Scientist: The target is a plasmid stabilization protein from Bacteroidota: MNFETSRQFDKMIFKIKDQSVKIRLKKIILRIAEAKNLNEIPNLTPIVGHPNYYRIKFGDYRVGISLEEDTIWFLYFGKRDESTYKKFP

The starting binder is this nanobody: EVQLVESGGGLVQAGGSLRLSCAASGSISNFEAMGWYRQAPGKQRVVVASITSGGTTSYSNSVKGRFTISRDNAKNTVYLQMNSLKPEDTAVYYCWLRLVFRPSYWGQGTQVTVSS

Folding the sequences together gives this model.
């Protein structure tokens, strides 16, 4: 699938210092880019009340995405309990 | 740093073919994807095709079956074979490179004009 990253997502991931988190996130992004559809993505759940918006969970982290015209937009990255969750979607 | 240089654009009649090339200079060892965007006059830049570091290709619906993206692993070069060209394919075509944890790189673009 084609993918894009928002400026906000980029700012969030450029701050990551933990190499194990970087490695896992890179694998998630690549898996989405190589997938035929979202059904192939583990730990992915739709966001109630927000069509075409999804959350991917790994450890304490969450990745927020949307699907727009066959393109996946990476919109959010952060820890489960961070207040920035109020801004996503 | 990384520079992307596109080539192969030009004027072609409808039904014709073109092959675009994009050579990357510099270090791309940590790239996730390379590809092509296009921007028609007065329109937003949109994705055309991409190829992952693992070799998986993706296409927009408007070019499926007509365009083929490929990569030369030895030369850090991505290609776009454009067949059965239509006037609506007229645009500036931009090469694009995604690196993990760094901003994306863009080429300066190459003009493709398809006459009827």
């Amino acid at each position: 699938m084609n993918f894009e990253t928002s400026r906000q997502f980029d700012k969030m991931i450029f701050k990551i210092k933990d190499q194990s988190v970087k490695i896992r996130l890179k694998k998630i992004i690549l898996r989405i880019a190589e997938a035929k559809n979202l059904n192939e993505i583990p730990n992915l759940t739709p966001i109630v009340g927000h069509p075409n918006y999804y959350r991917i969970k790994f450890g304490d982290y969450r990745v927020g995405i949307s699907l727009e015209e066959d393109t996946i937009w990476f919109l959010y990255f952060g820890k489960r309990d961070e207040s920035t969750y109020k801004k996503f979607p | 740093e990384v520079q992307l240089v596109e080539s192969g654009g030009g004027l072609v009649q409808a039904g014709g073919s073109l092959r675009l090339s994009c050579a990357a200079s510099g270090s791309i060892s940590n790239f996730e994807a390379m590809g092509w965007y296009r921007q028609a006059p007065g329109k937003q830049r949109v994705v055309v095709a991409s190829i992952t570091s693992g070799g998986t290709t993706s296409y927009s619906n408007s070019v499926k079956g007509r365009f083929t993206i490929s990569r030369d692993n030895a030369k850090n070069t991505v290609y776009l074979q454009m067949n059965s060209l239509k006037p609506e394919d007229t645009a500036v075509y931009y090469c694009w490179l995604r690196l993990v944890f760094r901003p994306s790189y863009w080429g300066q673009g190459t003009q493709v004009t398809v006459s009827s």

With each chain numbered sequentially, where do they meet?

Colleague: The site spans the target's N-terminus, M1 to T5, helical residues between D10 and E34, and nearby loops. The binder's CDR2 starts against M1, N2 and E34, while CDR3 reaches T5, D10, I13, F14, K22 and K26. All structures and binding outcomes here are computed, not measured. Each mutant is compared with the reference, the best design so far.

Scientist: Do T52→D and S58→K together improve affinity?

Colleague: No, predicted affinity is poorer, so both are dropped. The binder's T52 hydrogen-bonds to target E34, and its S58 to the backbone of target M1. Aspartate might repel E34, but the mutant cannot be placed reliably, and neither mutation is tested alone.

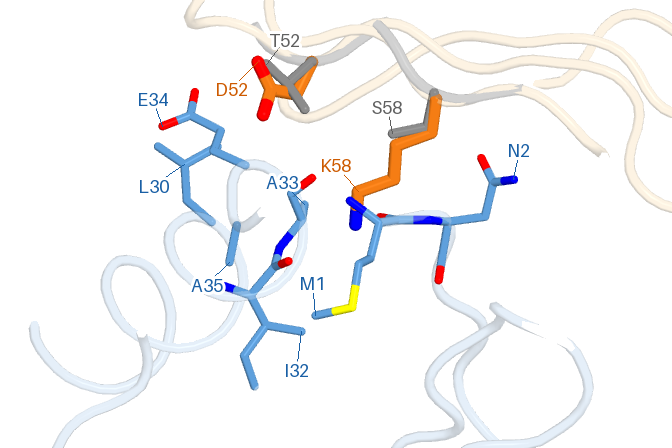
T52→D and S58→K are overlaid on the earlier pose near target M1, N2 and E34, with old side chains gray, new ones orange and target residues blue. In every panel, a dashed line is a polar contact in that particular model; the text follows the consensus of the predictions, so the two can differ.

Scientist: Is it true that N30→S binds more poorly?

Colleague: No, it is predicted to bind more strongly and becomes the reference. Either residue only grazes target K26, so the benefit may be indirect: binder E32 gains a salt bridge to K26, and binder V100 reaches target I29.

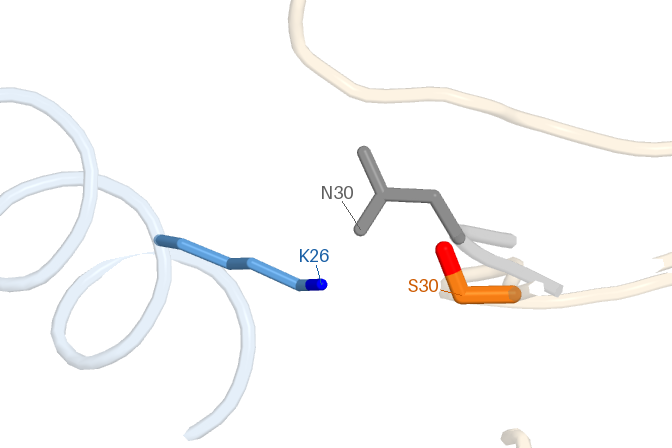
N30→S is shown beside target K26.

Scientist: How would you categorise E32→L?

Colleague: As affinity-enhancing in the prediction, and we keep it. This CDR1 residue gives up its salt bridge to target K26 and settles against target F3, I29 and L30. Covering that hydrophobic patch is probably worth more than an exposed charge pair.

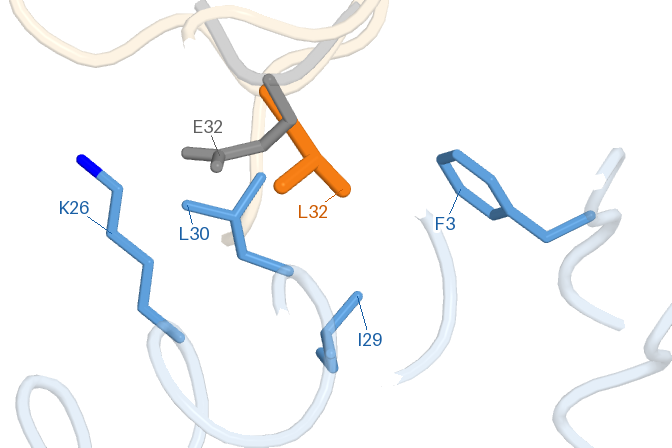
E32→L is shown with target F3, K26, I29 and L30.

Scientist: Does G54→I give better affinity?

Colleague: No, computed affinity falls. Isoleucine contacts target L30 and E34, but glycine's backbone hydrogen bond to E34 disappears, as does the bond from binder Y37 to target E4. This CDR2 position may need glycine's conformational freedom, and it stays glycine.

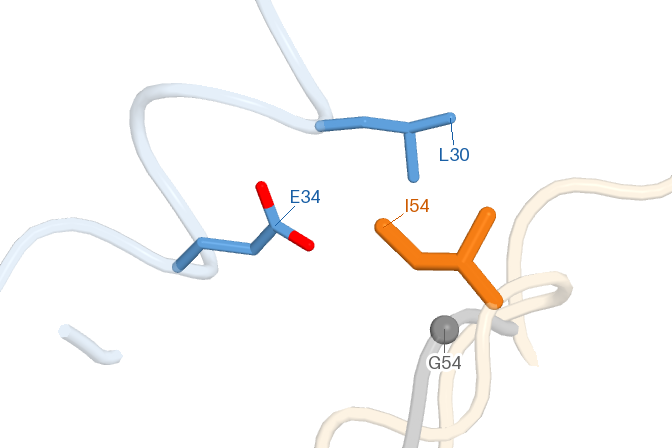
G54→I is shown near target L30 and E34.

Scientist: Would L32→H bind more poorly than the reference?

Colleague: Yes, far more poorly in the model, so leucine stays. Its packing against target F3, I29 and L30 vanishes, and histidine finds no lasting contact. Like glutamate, histidine is probably too polar for that patch.

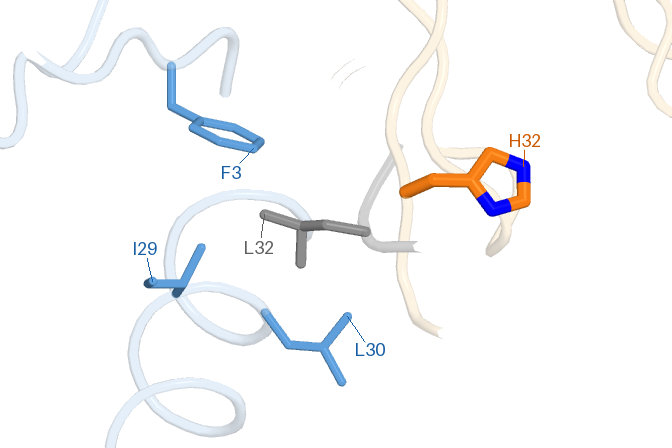
L32→H is shown with target F3, I29 and L30.

Scientist: Where does P103→F fall: enhancing, reducing or neutral?

Colleague: It is predicted to reduce affinity and is set aside. Both residues lie against target F14, while binder F101 loses contact with target K26. The larger ring may nudge CDR3 out of place.

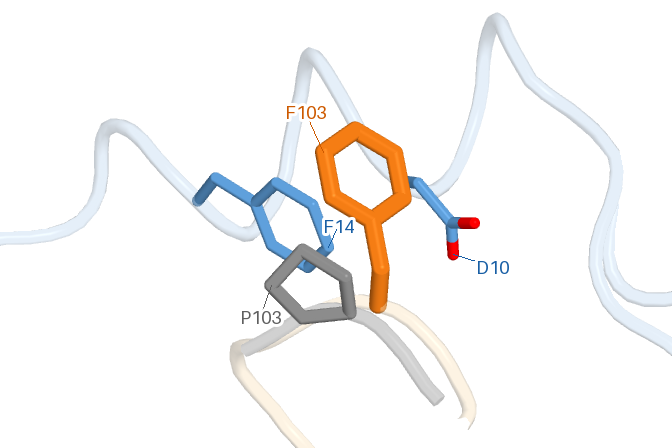
P103→F is shown near target D10 and F14.

Scientist: Does the binder gain affinity from A33→L?

Colleague: No, it is expected to lose some, so alanine remains. Both side chains touch target F3. The contacts don't explain the loss, though space may be tight.

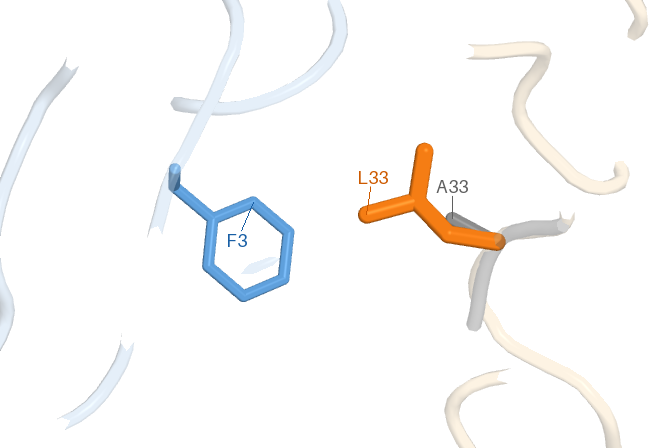
The binder's A33→L is shown against target F3.

Scientist: Should I expect weaker binding from S58→Y?

Colleague: No, modelled binding is stronger, making this the new reference. Tyrosine loses serine's hydrogen bond to the target's M1 backbone but still packs against M1 and N2. It also reaches target D70 and hydrogen-bonds to it, and that extra reach plausibly explains the gain.

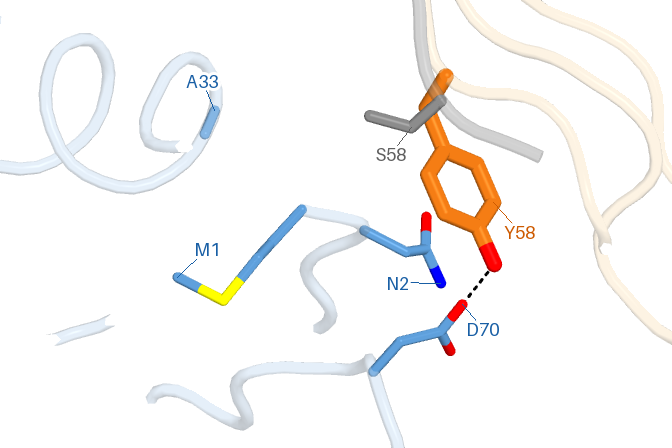
S58→Y is shown with target M1, N2 and D70.

Scientist: How do you classify T52→Q combined with Y58→L?

Colleague: As strongly affinity-reducing, by prediction, and neither is kept. Binder residue 52 trades target L30 and its hydrogen bond to E34 for contact with F3. Leucine at 58 loses target M1 and D70 and only brushes N2. Two polar anchors go at once, so we can't divide the blame.

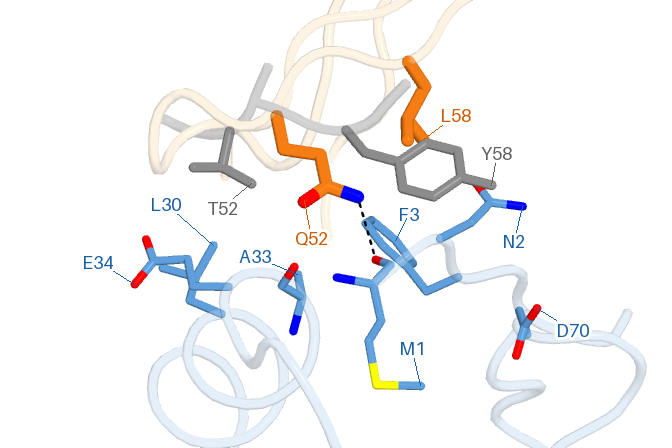
T52→Q and Y58→L are shown with target M1, N2, F3, L30, E34 and D70.

Scientist: Is affinity better with S53→M?

Colleague: No, it is computed to be poorer, and the reference stands. Methionine packs against target L30, which serine hardly reaches, but binder A33 and W96 both lose target F3. The new contact seems to cost more useful ones.

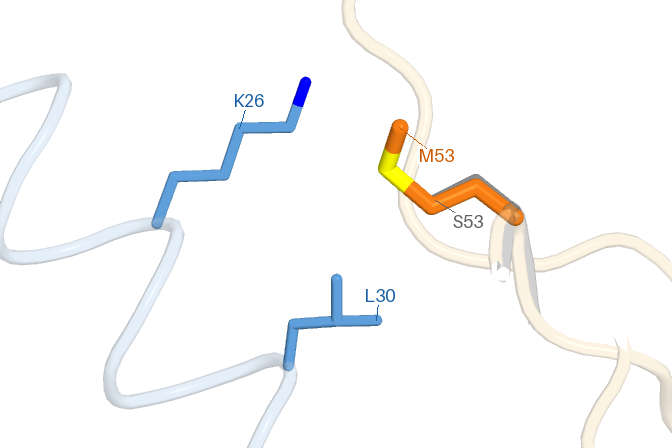
S53→M is shown near target K26 and L30.

Scientist: Is it fair to suspect that F101→Q weakens binding?

Colleague: No, predicted binding is comparable, so we stay with phenylalanine. Its ring rests on target I13 and K22. Glutamine keeps K22, touches F14 and hydrogen-bonds to the backbones of target I13 and I16, apparently offsetting the lost ring.

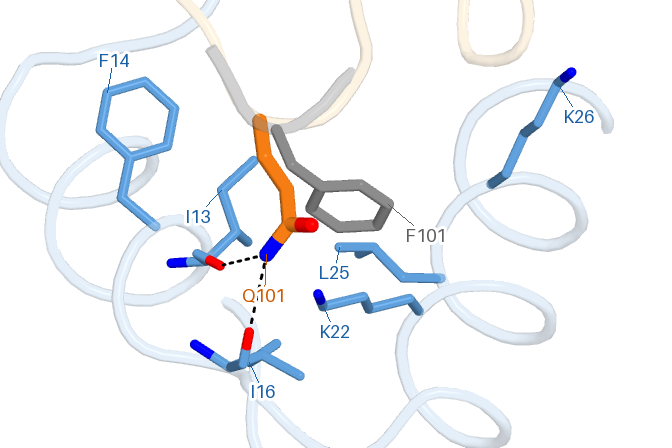
F101→Q is shown with target I13, F14, I16 and K22.

Scientist: Which category fits V100→A?

Colleague: Affinity-neutral in the model, leaving the reference unchanged. Alanine still touches target K26, while binder L32 exchanges target I29 for K26. A methyl group seems sufficient here.

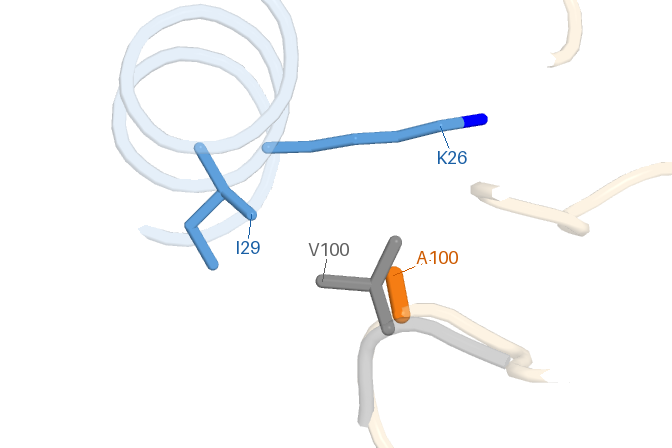
V100→A is shown near target K26 and I29.

Scientist: Do S30→G and P103→V raise affinity?

Colleague: No, expected affinity is about equal, and neither carries forward. Glycine replaces a glancing contact with a backbone hydrogen bond to target K26, and valine touches target F14 as proline does. Both may be tolerated, or their effects may cancel.

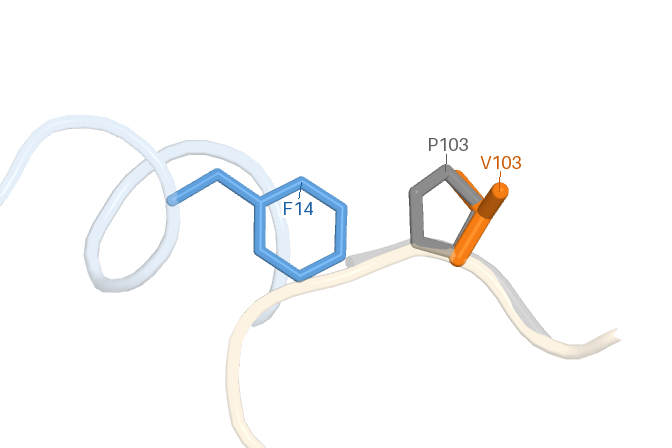
P103→V, one of the two mutations, is shown against target F14.

Scientist: Does V100→G bind more poorly, in your opinion?

Colleague: Yes, according to the prediction, so valine stays. Glycine no longer holds target K26, and binder L32 and P103 lose target F3 and F14, respectively. Since alanine is tolerated, some side chain may be needed for packing or to steady the loop.

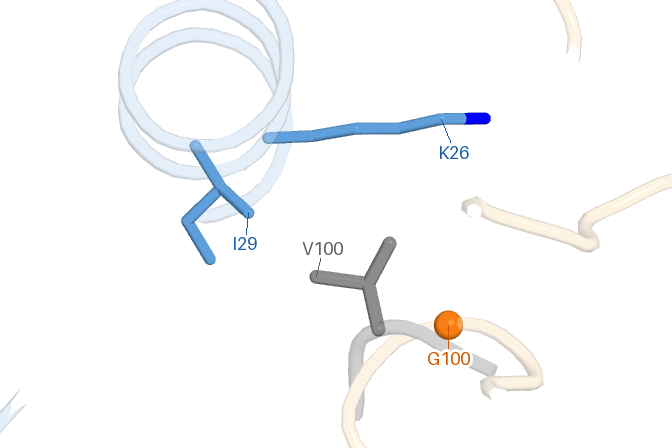
V100→G is shown near target K26 and I29.

Scientist: How would you class S29→N?

Colleague: As neutral for predicted affinity, and it isn't adopted. Serine only skims target K26 and asparagine makes no consistent contact, so little seems to be at stake.

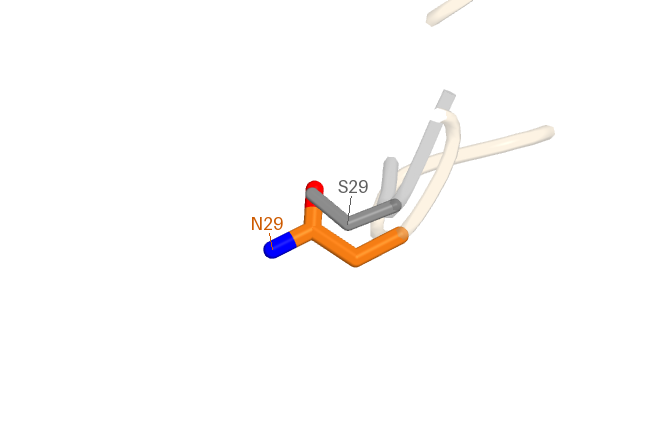
S29→N is shown with no target residue close enough to draw.

Scientist: Do F31→L and R102→Q give better affinity than the reference?

Colleague: Yes, computed affinity is better, and both are kept. Binder residue 31 loses its faint contact with target K26, and 102 remains at the fringe of target F14. Binder S30 now packs against K26, while T52 loses target L30. These small shifts don't clearly explain the gain, and neither mutation can take the credit alone.

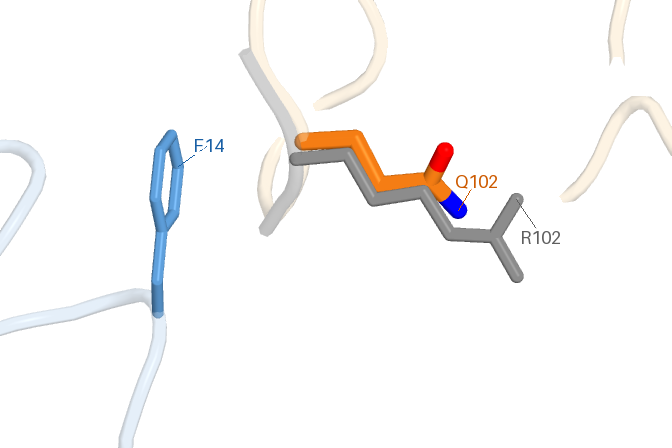
R102→Q, one of the two mutations, is shown near target F14.

Scientist: Which design is best overall?

Colleague: That one, carrying N30→S, F31→L, E32→L, S58→Y and R102→Q. It is predicted to bind far better than the starting nanobody, with a confidently modelled interface. Its sequence is: EVQLVESGGGLVQAGGSLRLSCAASGSISSLLAMGWYRQAPGKQRVVVASITSGGTTYYSNSVKGRFTISRDNAKNTVYLQMNSLKPEDTAVYYCWLRLVFQPSYWGQGTQVTVSS

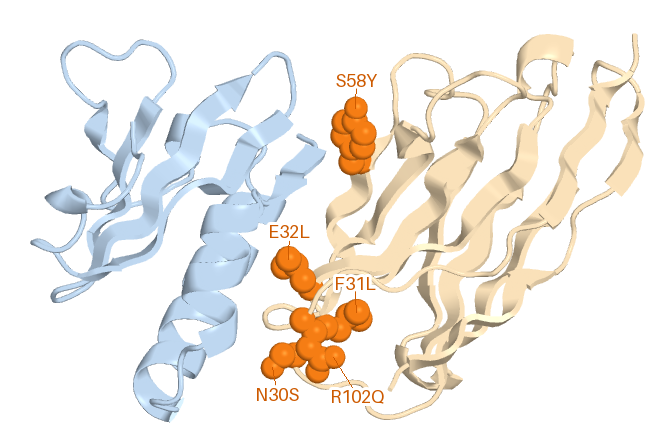
The final complex is shown with the target pale blue, the binder pale orange and side chains that differ from the start as orange spheres.

Scientist: So what does this target want from a binder?

Colleague: The predictions favor hydrophobic packing flanked by polar anchors. Binder L32 covers target F3, I29 and L30, with A33 and W96 also against F3. In CDR2, T52 and the G54 backbone hydrogen-bond to target E34, while Y58 spans target M1, N2 and D70. In CDR3, R98 hydrogen-bonds to target T5 and pairs with D10, though it is never varied.

They also favor a small side chain at binder position 100 against target K26, phenylalanine or glutamine at 101, and a compact residue at 103 against target F14. They argue against polar residues at 32, glycine at 100, replacing T52 and the residue at 58 together as these mutants do, and extra bulk at 33, 53, 54 or 103, even where it adds a contact.